A nanobody against a mixed nonpolar and charged surface on a recombinase domain-containing protein

A protein surface that is partly greasy and partly charged sets a binder two tasks at once. Nonpolar side chains must cover the greasy area without leaving gaps, and charged groups must meet partners of opposite sign, since a charge buried without a partner is costly. The surface considered here, on a recombinase domain-containing protein from Acidobacteriota, posed both tasks to a nanobody, a single-domain antibody that binds mainly through three loops, CDR1, CDR2 and CDR3. Every structure and outcome below was computed by a structure prediction model; none has been tested at the bench.

Target sequence: MSKRTERERQAIQGPVDTTQIQKRADSGWRMVAVEWEREVDAEAPVREEPPFGMRLEPETASLELNPNEWQALILMMDMTVQEGPYWTIAEELNRRGYRTRNGDPWTPISVFQMLPRLIELGPRIFATDEWKKRRQQLHHAGD
Starting nanobody sequence: QVQLQESGGGLVQAGGSLRLSCAASGNISSNGYQGWYRQAPGKEREFVAAILRDGGTIYADSVKGRFTISRDNAKNTVYLQMNSLKPEDTAVYYCASGFTEYWGQGTQVTVSS

Backbone model:
């Protein structure tokens, strides 16, 4: 009767393959985290950038919502829940004039990199019942 | 299916205030993302303000500090309180829900100098 949670951590070797992610979802797994790492020079200064969609208020140094980045997140969420491919999402973001924080055009990879952020934001936007439905759609779209 | 009806627009002098309402009806199951957009003649529709399910608010920089979005969950109604209005605020204001899936028919706001 009672259930327990199993967790599995799998390192991705090579290119991300969303079909493998979908196969795990079909087997009853729920993706709960994606970790990214990169090498930096040991002497590089530690920088803490606000999460995409947020910015620092200049006078207080506290976090506030960034309206332009927020609109890009909303568009990504809308197209992802409609099961749009990442390249289509990237093209539409670029067509509307949205750019990454570094000023670059969006790519399928940079859209995919936002998926954990979109999953984090879902509960702020949807009621619990609706979020469960939308989260399943995000899993099927290749979480 | 969601239907949205804006009200509260009109003519107001610069420096004045208006309160817009967006009444939602139909199959709205949650207090999800609700937003206000506006469109001046010859311009593209632009974001004004939004309120999230958790009550968090987002404002375009051009209206921050002057406009306030709020929600009455019992009435399924979202409000936009617009203070210190400027002629540049003149536009048709649209309410949106379900991201930008559902739109109202718009309400005209005209700010005279």
């Amino acid at each position: 009767m009672s259930k327990r949670t199993e967790r599995e951590r799998q390192a991705i070797q090579g290119p991300v393959d969303t079909t493998q992610i979908q196969k795990r979802a079909d087997s009853g797994w729920r993706m709960v985290a994606v970790e990214w790492e990169r090498e930096v020079d040991a002497e590089a200064p530690v920088r803490e950038e606000p999460p995409f969609g947020m910015r620092l208020e200049p006078e207080t140094a506290s976090l506030e919502l960034n309206p332009n980045e927020w609109q890009a997140l909303i568009l990504m969420m809308d197209m992802t829940v409609q099961e749009g491919p990442y390249w289509t999402i990237a093209e539409e973001l670029n067509r509307r004039g949205y750019r990454t924080r570094n000023g670059d055009p969006w790519t399928p990879i940079s859209v995919f990199q936002m998926l954990p952020r979109l999953i984090e934001l879902g509960p702020r936007i949807f009621a619990t019942d609706e979020w469960k439905k939308r989260r399943q759609q995000l899993h099927h779209a290749g979480d | 299916q969601v239907q949205l009806q804006e009200s509260g627009g009109g003519l107001v002098q610069a420096g004045g205030s208006l309160r817009l309402s967006c009444a939602a009806s139909g199959n709205i199951s949650s207090n999800g993302y609700q937003g206000w957009y506006r469109q001046a003649p010859g311009k593209e529709r632009e974001f004004v303000a939004a309120i999230l399910r958790d009550g968090g608010t987002i404002y375009a920089d051009s209206v921050k500090g002057r406009f306030t979005i709020s929600r009455d969950n019992a009435k399924n109604t979202v409000y936009l309180q617009m203070n210190s209005l400027k002629p540049e605020d003149t536009a048709v204001y649209y309410c949106a829900s379900g991201f930008t899936e559902y739109w109202g028919q718009g309400t005209q706001v005209t700010v005279s100098s």

Residues are numbered sequentially along each chain, not by an antibody scheme. The target site combined helical residues (P67, W70, Q71, I74, M77, D78, P123, R124, I125), strand residues (R55, E57, E64, L65) and the loop residues F126 and A127. In the starting design, binder F99 in CDR3 lay against I74, M77, D78, I125 and F126, while I58 in CDR2 covered L65, P67 and W70. Binder framework residues contributed too: Y37 hydrogen-bonded to Q71, F47 rested on Q71, D61 paired with R55, and K64 paired with E57 and E64, although K64 also sat near the like charge of R55.

The first design joined two CDR2 mutations, D54I + Y59F. In the parent, D54 formed a salt bridge with target R124 and lay against it, while Y59 made only marginal contact with P67. The pair was predicted to weaken binding, and the parent was kept. The model gave no dependable placement for the new side chains. Isoleucine cannot pair with the charge of R124, which probably contributed, but the two mutations were not separated.

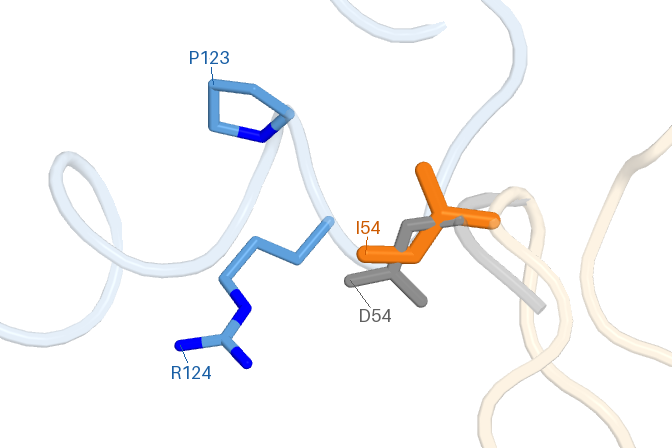
D54I, with the old side chain in gray, the new one in orange and target residues P123 and R124 in blue. Throughout, dashed lines are the polar contacts of just the one model drawn; the discussion ignores those that don't recur across predictions.

Next came Y33K in CDR1. The parent's Y33 hydrogen-bonded to target Q71 and lay against I74. By the model, the lysine design was less likely to bind, and the parent stayed in place. Its contacts could not be read reliably. A likely reason is that lysine brought a positive charge to a spot where tyrosine had offered an aromatic ring to a nonpolar neighbor.

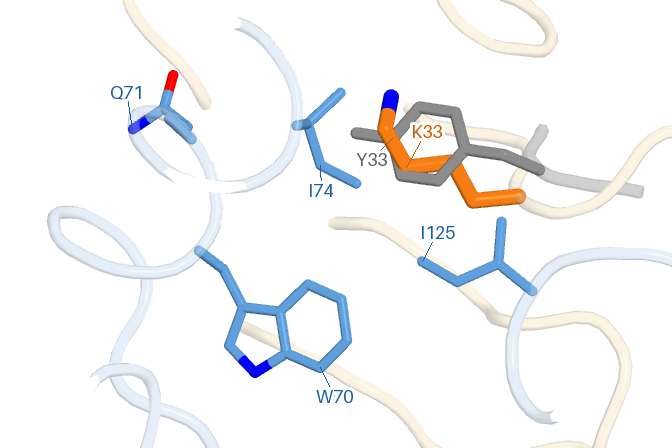
Y33K, shown with target residues W70, Q71, I74 and I125.

L52P changed a CDR2 leucine that touched target W70 and R124. Predicted affinity decreased, so the parent was retained. The interface was again not modelled with confidence. Proline is smaller than leucine and its ring stiffens the backbone, either of which may have disturbed this loop.

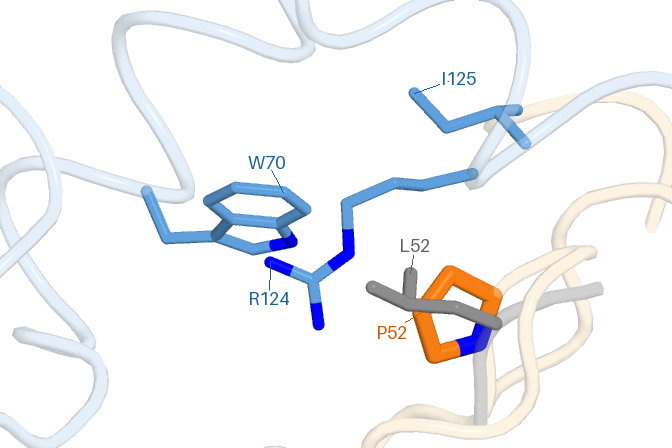
L52P, laid onto the earlier design's pose, with target residues W70, R124 and I125.

R53G + I58K altered two CDR2 positions. The side chain of R53 hydrogen-bonded to the backbone of target P123 and F126 and covered I125, F126 and A127, while its backbone bonded to that of R124. I58 lay on L65, P67 and W70. Together the mutations were expected to reduce affinity, and the parent was unchanged. No trustworthy contacts were available for the new residues. Lysine's charge suits a nonpolar patch poorly, and glycine has no side chain to replace arginine's, but the pair does not show which mattered more.

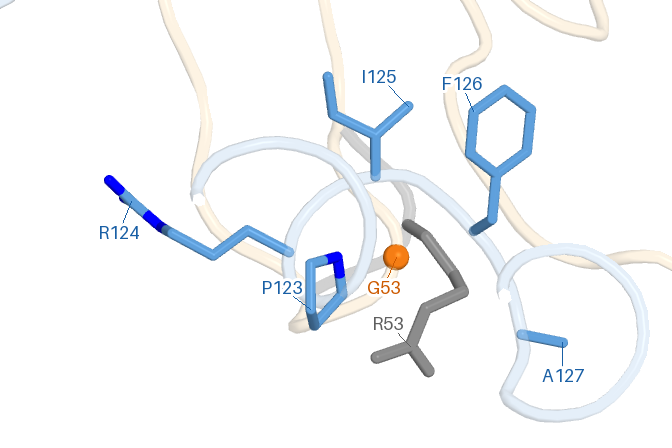
R53G, shown with target residues P123, R124, I125, F126 and A127.

G56W put a large aromatic side chain in CDR2, where glycine had only grazed target R124. The mutation was predicted to be tolerated, with no clear change in affinity, and was not carried forward. W56 reached M54, L65 and R124, while binder D54 no longer lay against R124. The gain and the loss may have offset each other.

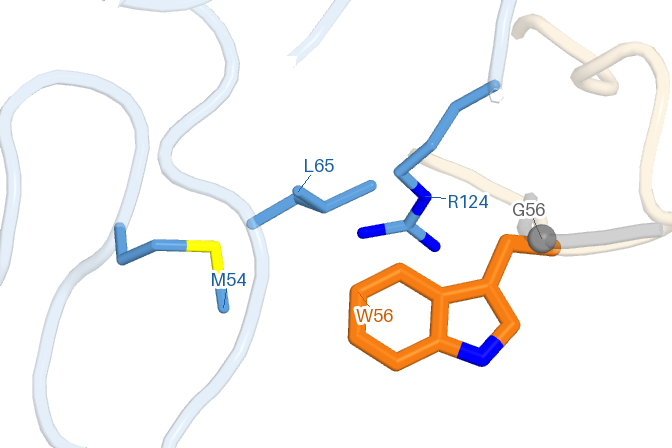
G56W, shown with target residues M54, L65 and R124.

I58T + F99V joined a CDR2 mutation to one in CDR3. I58 still covered L65, P67 and W70 in the parent, and F99 touched I74, M77, D78, I125 and F126. The pair was predicted to be damaging, and the parent remained. The new contacts could not be resolved. Threonine's polar hydroxyl may have fitted the nonpolar patch badly, though this design alone could not assign the loss to either mutation.

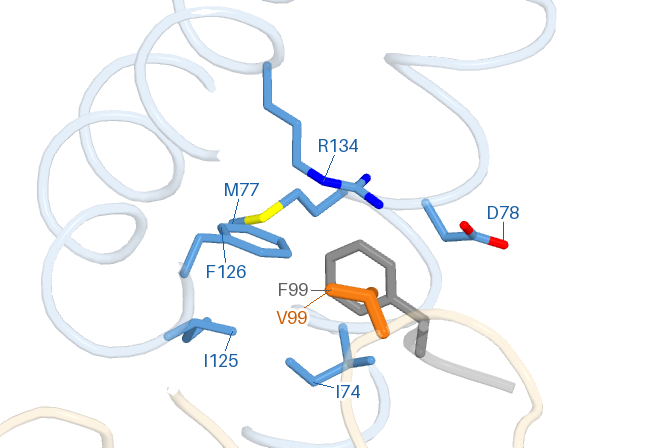
F99V, shown with target residues I74, M77, D78, I125, F126 and R134.

I58V made a smaller change at the same CDR2 position, where isoleucine met L65, P67 and W70. It was predicted to strengthen binding and became the new parent. V58 kept all three contacts, while binder Y33 now also touched W70 and F47 reached P67. The slightly smaller side chain, still nonpolar, may have let its neighbors settle closer.

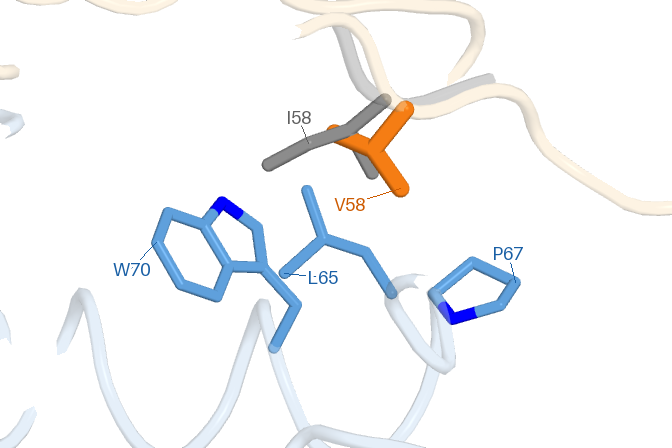
I58V, shown with target residues L65, P67 and W70.

On that parent, G32V was placed in CDR1, where glycine made only slight contact with target I125. Predicted affinity was essentially unchanged, and the parent was kept. V32 likewise made only slight contact with I125, which is consistent with a position at the edge of the interface.

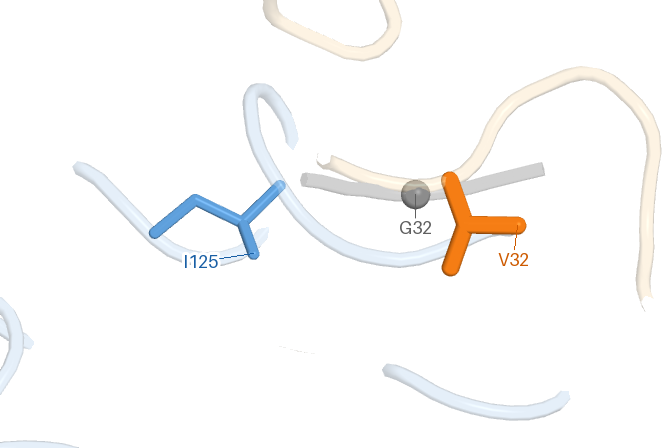
G32V, shown with target residue I125.

R53N returned to CDR2. In the parent, the R53 side chain hydrogen-bonded to the backbone of F126 and covered I125, F126 and A127, and its backbone bonded to that of R124. The mutation was predicted to be tolerated, neither helping nor harming, and the parent stayed. N53 kept both hydrogen bonds and its contacts with I125 and F126, losing only A127. Asparagine is shorter but still polar, which probably explains why so much was preserved.

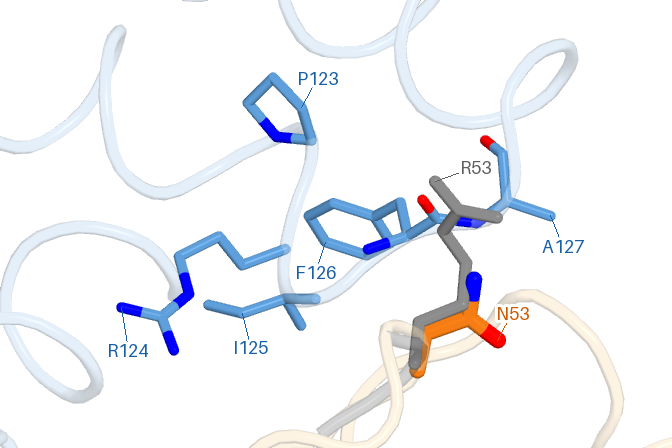
R53N, shown with target residues P123, R124, I125, F126 and A127.

D54Q replaced the CDR2 aspartate that lay against target R124 and formed a salt bridge with it. The model expected a large reduction in affinity, and the parent was retained. No reliable contacts could be assigned to Q54. Glutamine is polar but uncharged, so it could not restore the salt bridge; loss of the negative charge is the likeliest reason.

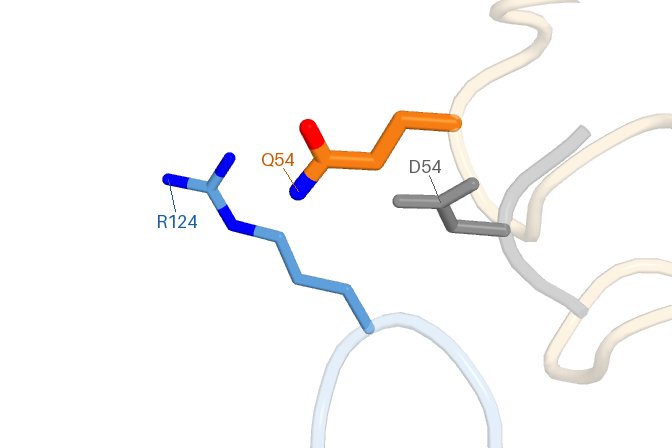
D54Q, shown with target residue R124.

F99V was then made by itself on the parent carrying V58. F99 in CDR3 lay across I74, M77, D78, I125 and F126. This time the mutation was predicted to be advantageous, and it was carried forward. V99 kept I74, D78 and F126 but gave up M77 and I125. Elsewhere, binder Y33 gained a hydrogen bond to W70, and L52 reached L65. Valine's smaller size may have allowed those adjustments.

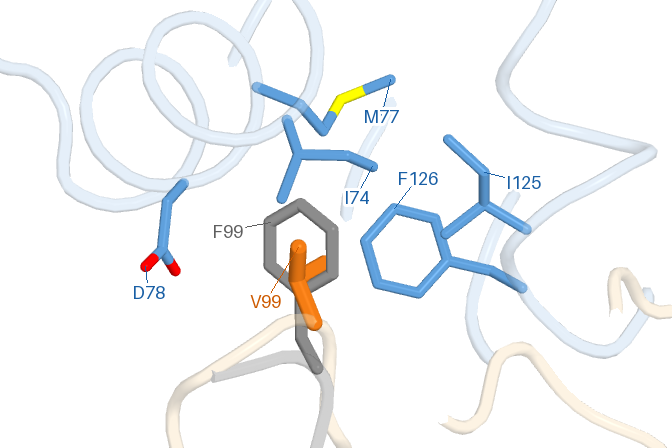
F99V, shown with target residues I74, M77, D78, I125 and F126.

V99M tested a longer, flexible side chain at that CDR3 position, where the parent's valine met I74, D78 and F126. By the model, the design was about as likely to bind as the parent, which was kept. M99 regained M77 and I125, while binder R53 lost its contact with the side chain of R124. Wider coverage by a nonpolar side chain did not, by itself, raise predicted affinity.

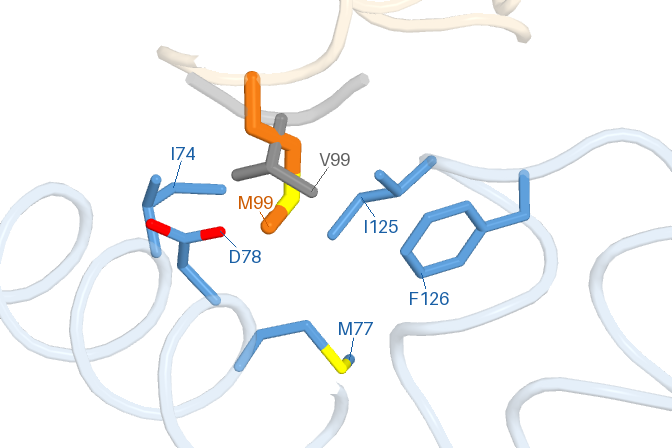
V99M, shown with target residues I74, M77, D78, I125 and F126.

V99L + E101R changed two CDR3 positions. V99 touched I74, D78 and F126, and E101 formed a salt bridge with target R134. The pair was expected to enhance affinity and became the new parent. L99 kept the valine's contacts and added M77, whereas R101 had no steady contact with the target and R53 again lost its contact with R124. Leucine's larger nonpolar side chain may have helped, but the contacts do not fully explain the gain, and the two mutations were not tested apart.

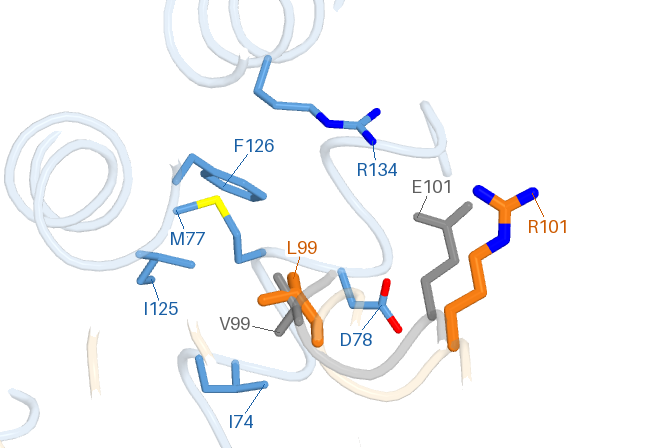
V99L + E101R, shown with target residues I74, M77, D78, I125, F126 and R134.

Q34R + L99M combined CDR1 and CDR3. Q34 had no steady contact with the target, while L99 lay against I74, M77, D78 and F126. Predicted affinity decreased, and the parent was kept. R34 also found no steady partner. M99 kept the leucine's contacts and added I125, but Y33 lost its hydrogen bond to W70. An added charge without a partner may have been unfavorable, though the pair alone did not settle the cause.

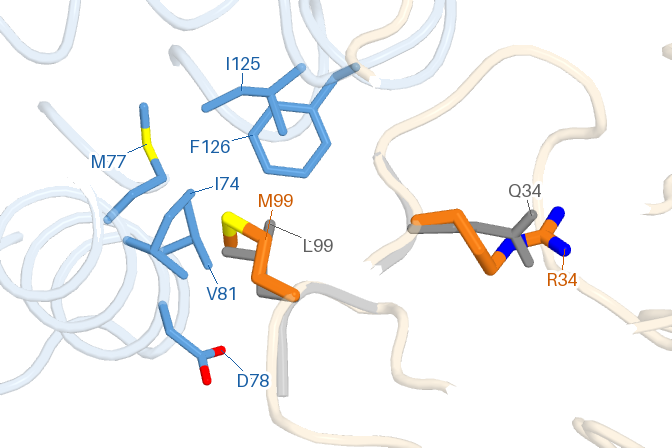
Q34R + L99M, shown with target residues I74, M77, D78, V81, I125 and F126.

L99M alone supplied the comparison. The parent's leucine still touched I74, M77, D78 and F126. The swap was predicted to leave affinity much the same, and it was not adopted. M99 again added I125. Both side chains are nonpolar and similar in size, which fits the result. It also pointed to Q34R as the likely source of the loss in the preceding pair.

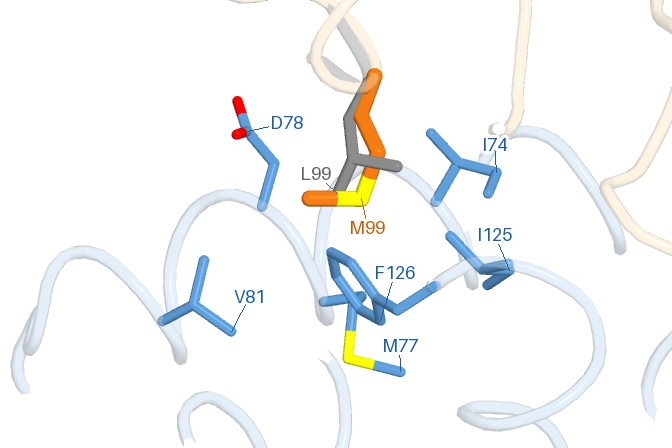
L99M, shown with target residues I74, M77, D78, V81, I125 and F126.

Y33L + L99M changed CDR1 and CDR3 together. Y33 hydrogen-bonded to W70, lay against W70, I74 and I125, and shared a backbone hydrogen bond with I125; L99 met I74, M77, D78 and F126. The pair was predicted to be neutral, and the parent was retained. L33 kept the nonpolar contacts and the backbone bond but lost the bond to W70. M99 added I125. Binder Y37 and T100 lost hydrogen bonds to Q71 and D78, and F47 lost P67. Leucine's nonpolar character may have preserved enough of the site, although the contacts alone do not explain why these losses cost so little.

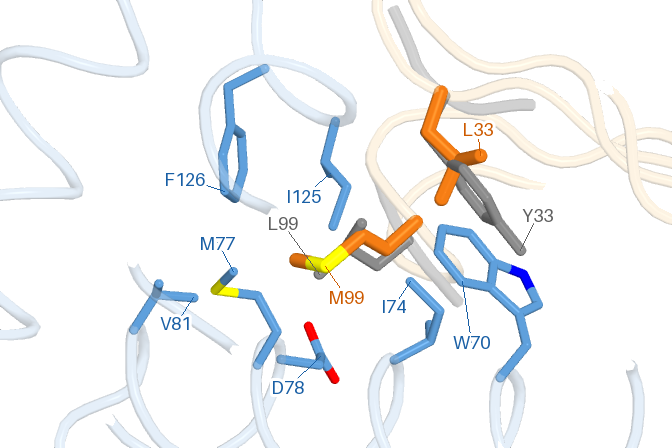
Y33L + L99M, shown with target residues W70, I74, M77, D78, V81, I125 and F126.

The best design overall was the parent carrying I58V, F99L and E101R relative to the start. The model expected it to bind far better than the starting design.

Final nanobody sequence: QVQLQESGGGLVQAGGSLRLSCAASGNISSNGYQGWYRQAPGKEREFVAAILRDGGTVYADSVKGRFTISRDNAKNTVYLQMNSLKPEDTAVYYCASGLTRYWGQGTQVTVSS

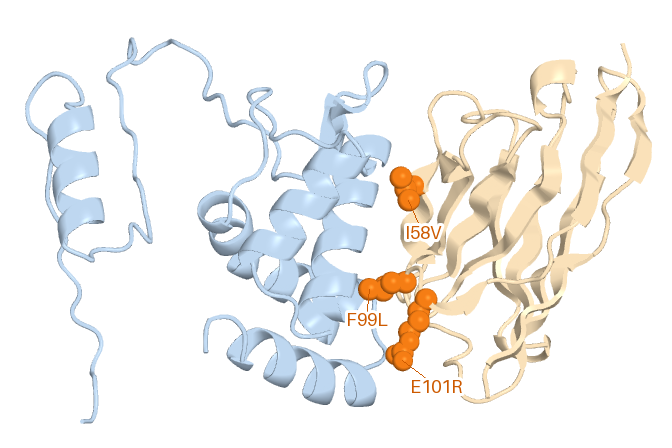
The whole final complex, with the target in pale blue, the binder in pale orange and the side chains that differ from the start as orange spheres.

For this target, the predictions favor a nonpolar core framed by matched charges. Position 58 should carry a compact nonpolar side chain against L65, P67 and W70: valine was preferred to isoleucine, while lysine and threonine appeared only in losing pairs. Position 99 wants a nonpolar side chain facing I74, D78 and F126. Valine improved on phenylalanine once V58 was present, and methionine matched both valine and leucine; leucine's advantage over valine came only alongside E101R, so its own share is uncertain. Position 54 should keep its negative charge for R124, as neither isoleucine, in a pair, nor uncharged glutamine was favored. Position 33 accepts tyrosine and probably leucine, but not lysine. Position 52 suits leucine, and proline is best avoided there. Position 53 tolerates arginine or asparagine, both able to bond to the loop backbone; glycine was seen only in a losing pair. Arginine at 34 is probably best avoided, while positions 32 and 56 offered little to gain from the larger side chains tried. The framework contacts of Y37, F47, D61 and K64 were never varied directly, so keeping them is a cautious choice, not a tested rule.